Nanobody substitutions against a Cytophaga gamma-glutamylcyclotransferase AIG2-like protein

The nanobody covers a mostly helical surface of the gamma-glutamylcyclotransferase AIG2-like domain-containing protein from Cytophaga. One helical stretch offers largely nonpolar side chains, another presents a tyrosine beside acidic residues, and a loop adds a tryptophan. Nothing here is measured: all structures and binding effects are computational predictions.

Target sequence: MHIFVYGTLKKTYKNLNAFTAVFHANTEWLCHAVVKGDMYMKDWYPALKLGGENLVFGEIYRINSPVLLETIDQYEDAITQEEYAIKLKHLDPITSDYVRRHIRIDDMECWIYEYLGEVSERMRIENGVFEMR

Starting nanobody: QVQLVESGGGLVQAGASLRLSCAASGSGVNSGKSAMGWYRQAPGKQRELVAAINSAGDLTNYADSVKGRFTISRDRAKNMVYLQMNSLKPEDTAVYYCNFLWRIRGELYQSWGQGTQVTVSS

Predicted structure:
Amino acid sequence: MHIFVYGTLKKTYKNLNAFTAVFHANTEWLCHAVVKGDMYMKDWYPALKLGGENLVFGEIYRINSPVLLETIDQYEDAITQEEYAIKLKHLDPITSDYVRRHIRIDDMECWIYEYLGEVSERMRIENGVFEMR
Amino acid sequence: QVQLVESGGGLVQAGASLRLSCAASGSGVNSGKSAMGWYRQAPGKQRELVAAINSAGDLTNYADSVKGRFTISRDRAKNMVYLQMNSLKPEDTAVYYCNFLWRIRGELYQSWGQGTQVTVSS
């Protein structure tokens, strides 16, 4: 299975913390990639809203361990797309920062994390490239 | 607040073994953890990651300089993380720090211990 990352899981951050080190030790970097979306800086982390005409630049990895995806969900504070749909149907509050979605990038099926919270134009990262400050 | 206490350091001869322990306590210690790790810092050098382990305890990372000699493990029931250090070398001399990484209500937190000295004499 594949994942598209655009924030603190990018290769340049493999030594940022213990989780980024575990992620890179248990995945295979494949390529750079681009998705359509708008990216925002929420304090120290990126917030991606999919769609639109702008571009977001990231990287695709192969996930080699079946449990790693669940651990990434914890790192991102994310719910699955199925859980998100259930909460919307039942009008339950959604406290997670991200939803994990499945999208197609070129010929690859990829997991991606979309931000669920509020953003504003002053937070926008215009060039679609996340860099830690 | 999560508090971390390292133990198990000391002075040993080259070729010996040591086992470092890291005890975690406090509010939030059981929620949202994504990874735990051991770092070390020798005099005049930058702090480096030595070993890391995910929350479930089944995915690891090791620095190339310690692969095959060091083993990271954890005991979830006791909130403990261990570093088994075998075949110690003088270049392993450093202060070793435990680190926990967790997420609470969308915020990513790190906690550091105060460190434990490991000295390996030739």

In the starting design, the first baseline, binder Ala35 and Ala52 rest on target Ala18. CDR2 reaches target Ala21, Ala25, Asn26, Leu68 and Thr71, while Leu101, Arg103 and Leu108 of CDR3 gather around target Tyr75. Every substitution is in the binder, and each mutant is built on and compared with the current baseline.

Introducing I53Y + N61R sharply decreases predicted affinity. In the baseline, binder Ile53 only grazes target Val22, and binder Asn61 lies against target Ala21 and Ala25. The mutant cannot be placed reliably, so its contacts offer no explanation.

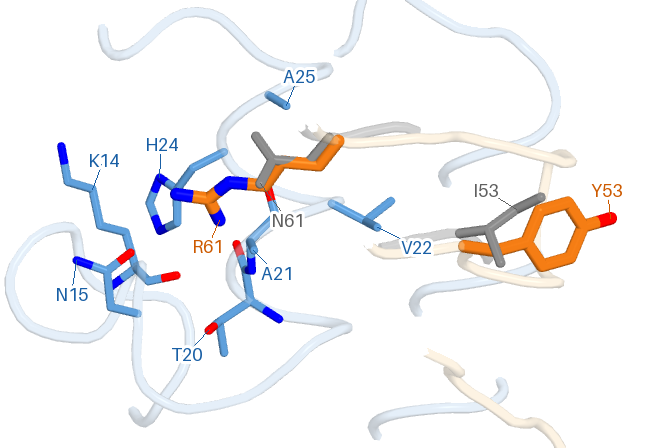
I53Y + N61R is overlaid on the earlier pose near target Ala21, Val22 and Ala25, with old side chains gray, new ones orange and target residues blue. Only one of the repeated predictions is pictured each time, with dashes for its possible hydrogen bonds; the discussion ignores those that don't recur across predictions.

For G37K, the model expects binding to fall steeply. Gly37 in CDR1 sits just within reach of target Ala18, and the lysine mutant finds no dependable pose. There may be too little room here for a long, charged side chain.

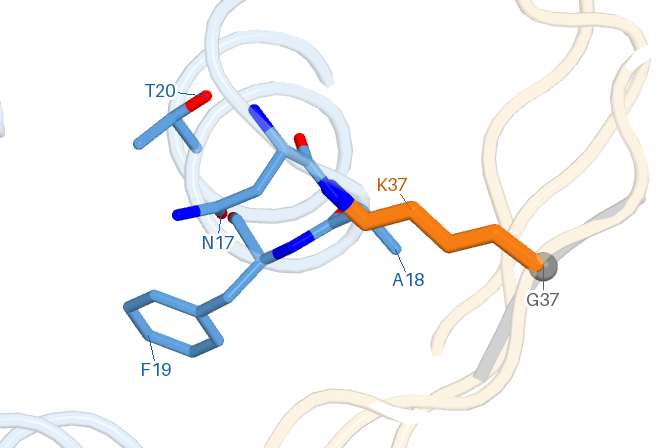
G37K is overlaid on the earlier pose beside target Asn17, Ala18 and Phe19.

Owing to L108D, the modelled complex strengthens, and this mutant becomes the baseline. The CDR3 leucine lies against target Trp44 and Tyr75, whereas the aspartate hydrogen-bonds to target Asn17 and Tyr75, suggesting that a short polar group suits this spot. Elsewhere, binder Lys33 gains contact with target Asp77 and CDR2 adds packing, while binder Tyr39 and Arg103 lose hydrogen bonds to the target backbone.

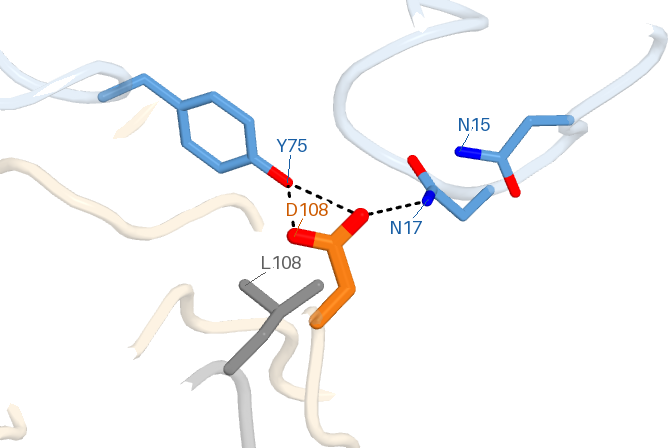
L108D appears with target Asn17 and Tyr75, the old binder overlaid on the new pose.

With I53P + L101Y, predicted affinity falls greatly. Binder Leu101 fits against target Asn17 and Tyr75 in the baseline, binder Ile53 skims target Val22, and the mutant has no trustworthy placement. Proline could distort CDR2 or tyrosine could crowd the interface, but the effects cannot be separated.

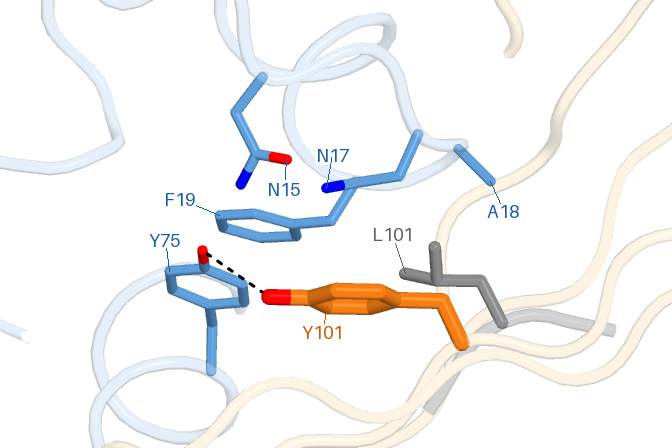
L101Y is shown with target Asn17, Phe19 and Tyr75.

Introducing I53V + L59V greatly decreases predicted affinity. Binder Leu59 spans target Val22, Asn26, Val67 and Leu68, a mostly nonpolar patch that valine may be too short to fill. That reading is tentative, because the new pose is uncertain and binder Ile53 also changes.

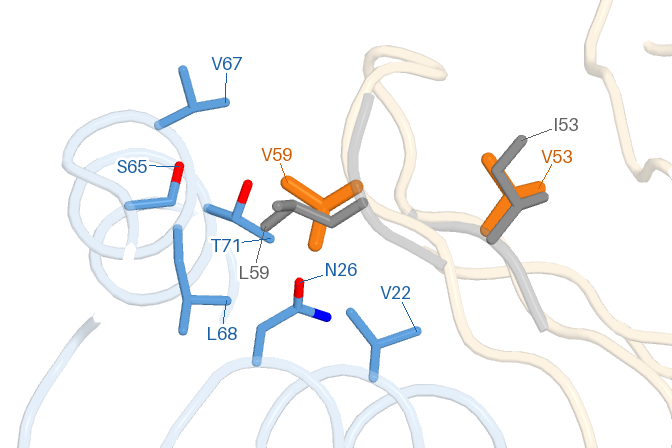
I53V + L59V is shown with target Val22, Asn26, Val67 and Leu68.

For G32R + R103K, the model expects binding to rise, and both substitutions carry forward. In CDR1, Arg32 rests on target Gln74, which glycine scarcely reaches. In CDR3, Lys103 keeps arginine's contact with target Tyr75 and salt bridge to target Glu76, adds packing on that glutamate, and drops a hydrogen bond to target Thr8. Binder Leu49 and Leu101 also gain contacts. Either substitution could account for the improvement.

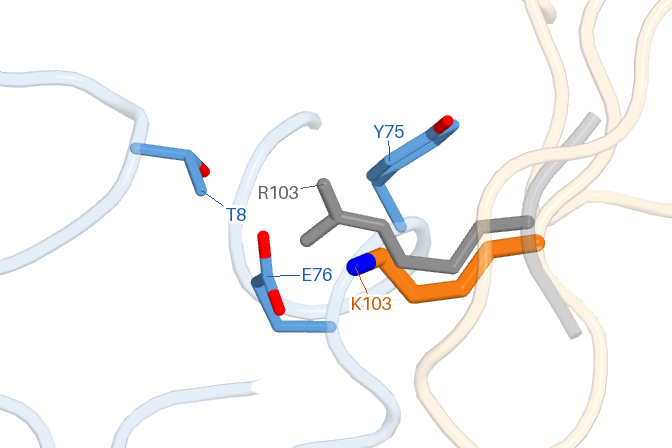
R103K is shown with target Thr8, Tyr75 and Glu76.

Owing to R32Y + D108E, the modelled complex weakens. Binder Tyr32 still meets target Gln74, and binder Glu108 keeps the hydrogen bond to target Tyr75 while also bonding to target Asn17. These contacts do not explain the decline.

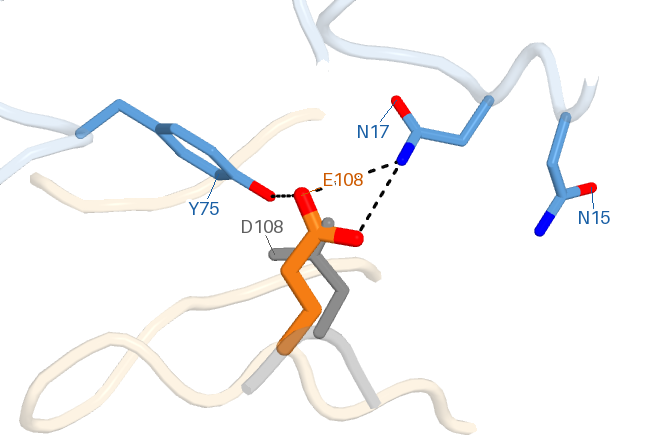
D108E is shown with target Asn15, Asn17 and Tyr75.

With K33R + E107R, predicted affinity rises, giving a new baseline. In CDR1, Arg33 retains lysine's packing and its salt bridge to target Asp77, adding a bridge to target Asp97 and a hydrogen bond to the backbone of target Tyr75. Its broad guanidinium group plausibly serves several partners at once. Binder position 107 lies against target Trp44 either way, but reversing its charge near an acidic surface may also help.

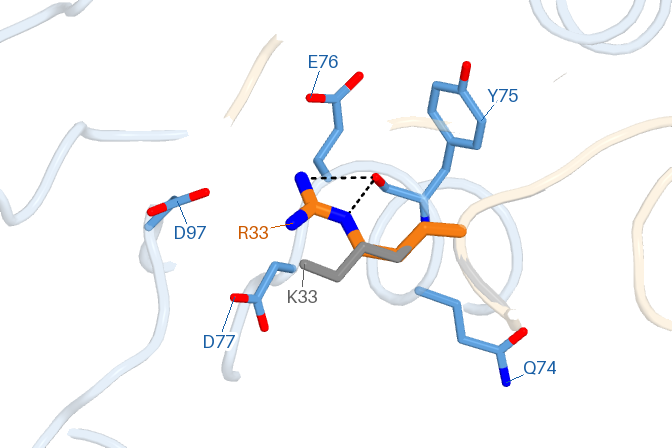
K33R is shown with target Tyr75, Asp77 and Asp97.

Introducing M36V + K103Y sharply decreases predicted affinity. Binder Tyr103 still touches target Tyr75 but cannot form the salt bridge to target Glu76, and binder Arg33 loses its newly gained bonds. The missing charge is a plausible cause, although binder Val36, as marginal to target Ala18 as methionine, may contribute.

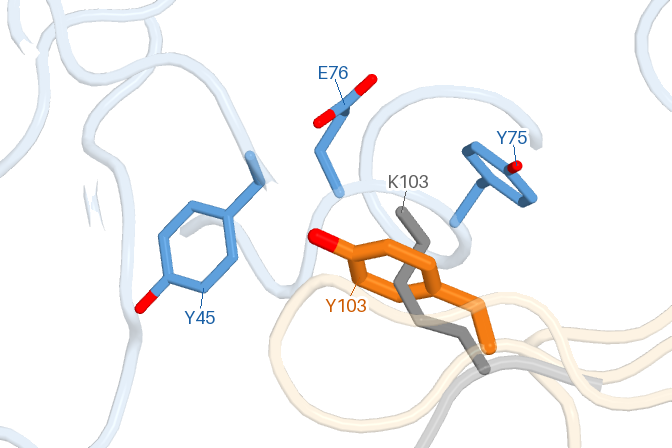
K103Y is shown with target Tyr45, Tyr75 and Glu76.

For N61W, the model expects binding to hold roughly level, so the baseline stays. The CDR2 tryptophan keeps contact with target Ala21 and Ala25 and extends to target Leu16. Lost backbone hydrogen bonds from binder Thr60 and Arg105 may offset the added packing.

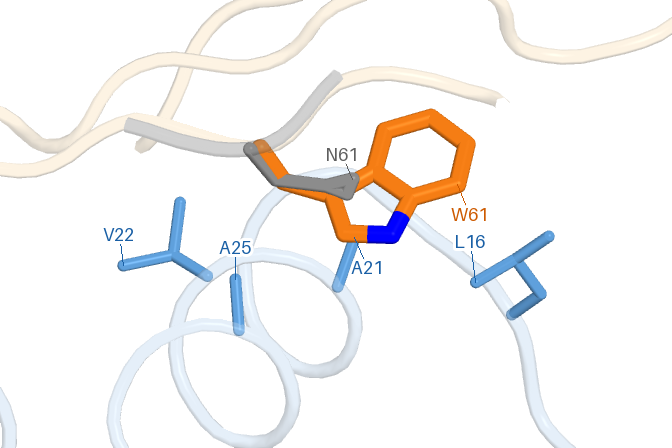
N61W is shown with target Leu16, Ala21 and Ala25.

After D58E + W102I, the modelled complex stays about as strong, and neither substitution is kept. The longer Glu58 in CDR2 settles against target Val67, while position 102 in CDR3 remains at the fringe of target Tyr75. Binder Arg105 and Asp108 lose some contact.

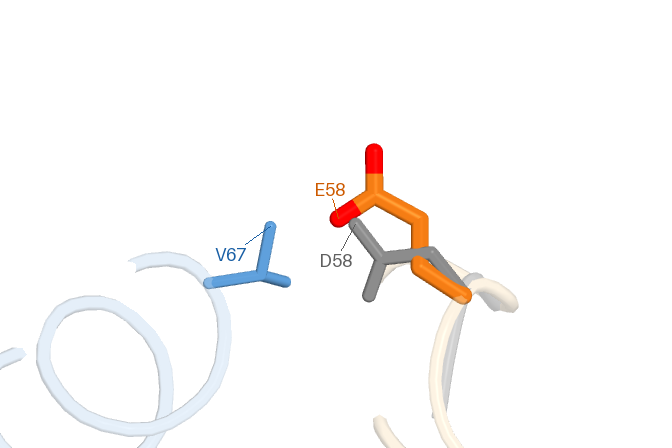
D58E is shown beside target Val67.

With R32L, predicted affinity holds about steady, and the baseline keeps arginine. Leucine rests on target Gln74 just as arginine does, suggesting that this contact needs no charge.

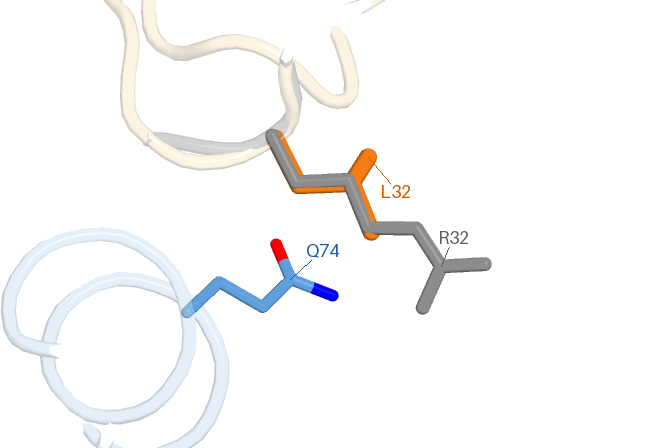
R32L is shown beside target Gln74.

Introducing L101Y alone decreases predicted affinity. Binder Leu101 nestles among target Asn17, Ala18, Phe19 and Tyr75. Tyrosine adds a hydrogen bond to target Tyr75 but loses target Ala18. Binder Asp108 also loses its hydrogen bond, and binder Arg33 its bridge to target Asp77, so the larger ring probably disturbs the surrounding fit.

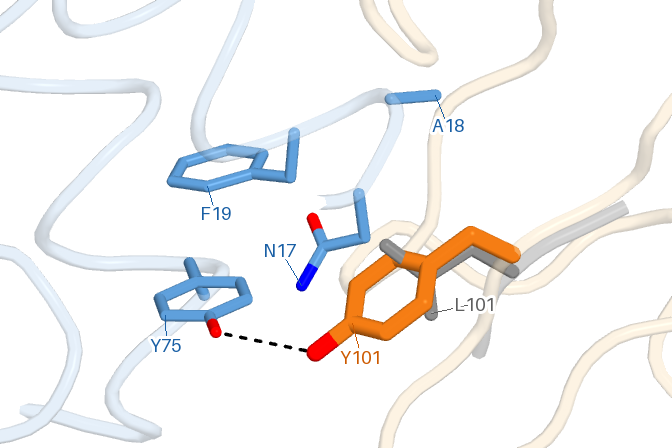
L101Y is shown with target Asn17, Ala18, Phe19 and Tyr75.

For D58S + R105S, the model expects binding to change little, and the baseline stands. Binder position 58 still only brushes target Val67. Ser105 in CDR3 lacks the backbone hydrogen bond to target Trp44, which therefore appears dispensable.

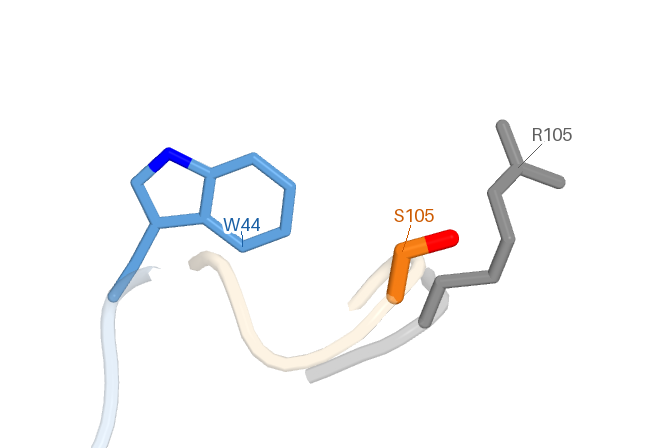
R105S is shown beside target Trp44.

Owing to R105G + D108Y, the modelled complex weakens greatly. Binder Gly105 makes no lasting contact, and binder Tyr108 leans on target Tyr75 without aspartate's hydrogen bond. A more flexible CDR3, a bulky ring in a polar spot, or both may be responsible.

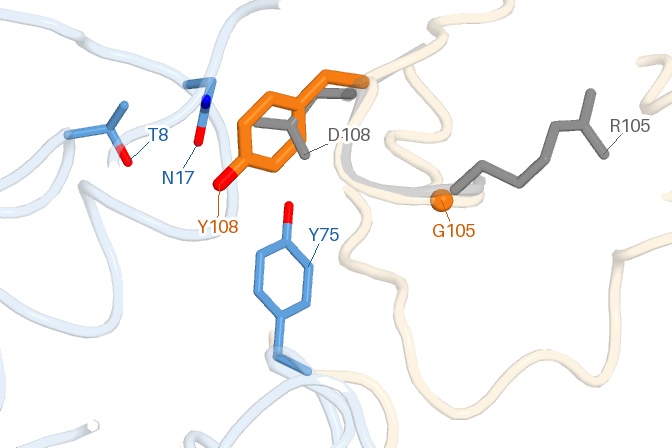
R105G + D108Y is shown with target Thr8, Asn17 and Tyr75.

With I53K + L101F, predicted affinity falls steeply. Binder Phe101 loses target Ala18, as tyrosine does, and binder Arg33 shifts its hydrogen bond to the backbone of target Gln74 and loses its bridge to target Asp97. Binder Lys53 remains marginal to target Val22, so any harm it does may arise within the nanobody.

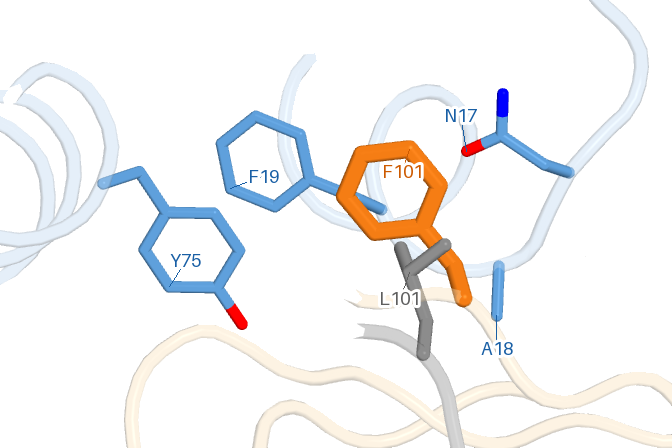
L101F is shown with target Asn17, Ala18, Phe19 and Tyr75.

Introducing M36L leaves predicted affinity essentially unchanged, and it is not adopted. Both CDR1 side chains hardly reach target Ala18, and they are similar in size and nonpolar character.

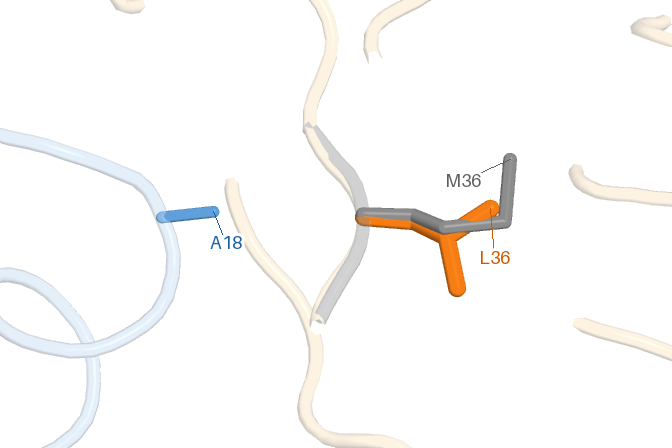
M36L is shown beside target Ala18.

The best design overall carries G32R + K33R + R103K + E107R + L108D. It is predicted to bind far better than the starting nanobody, with a confidently modelled interface.

Final nanobody: QVQLVESGGGLVQAGASLRLSCAASGSGVNSRRSAMGWYRQAPGKQRELVAAINSAGDLTNYADSVKGRFTISRDRAKNMVYLQMNSLKPEDTAVYYCNFLWKIRGRDYQSWGQGTQVTVSS

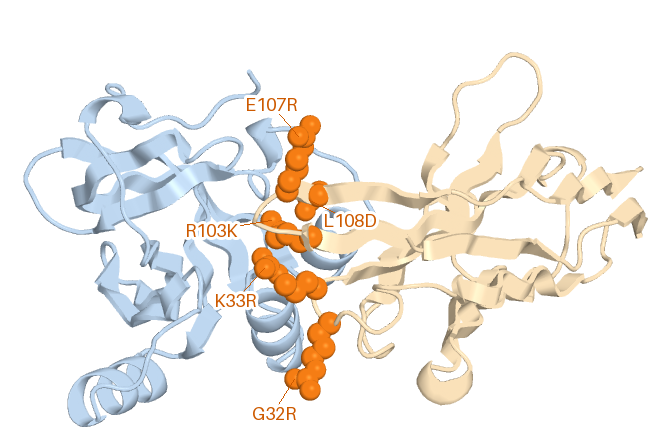
The final complex has the target in pale blue, the binder in pale orange and side chains that differ from the start as orange spheres.

The predictions favor a binder that surrounds target Tyr75 and meets the nearby acids with positive charge: binder Arg33 for target Asp77 and Asp97, and binder Lys103 for target Glu76, though neither substitution is tested alone. Single substitutions support a short, hydrogen-bonding aspartate at binder position 108 and leucine over tyrosine at 101. On the nonpolar side, the favored design keeps small binder Ala35 and Ala52 over target Ala18, and binder Leu59 across target Val22, Val67 and Leu68. Binder positions 32, 58, 61, 102 and 105 tolerate some variation.

The predictions disfavor lysine at binder position 37 and aromatic rings at 101. Tyrosine at 103 or 108 and every replacement tried for binder Ile53 also fare badly, although always alongside a second substitution, so they too are best avoided.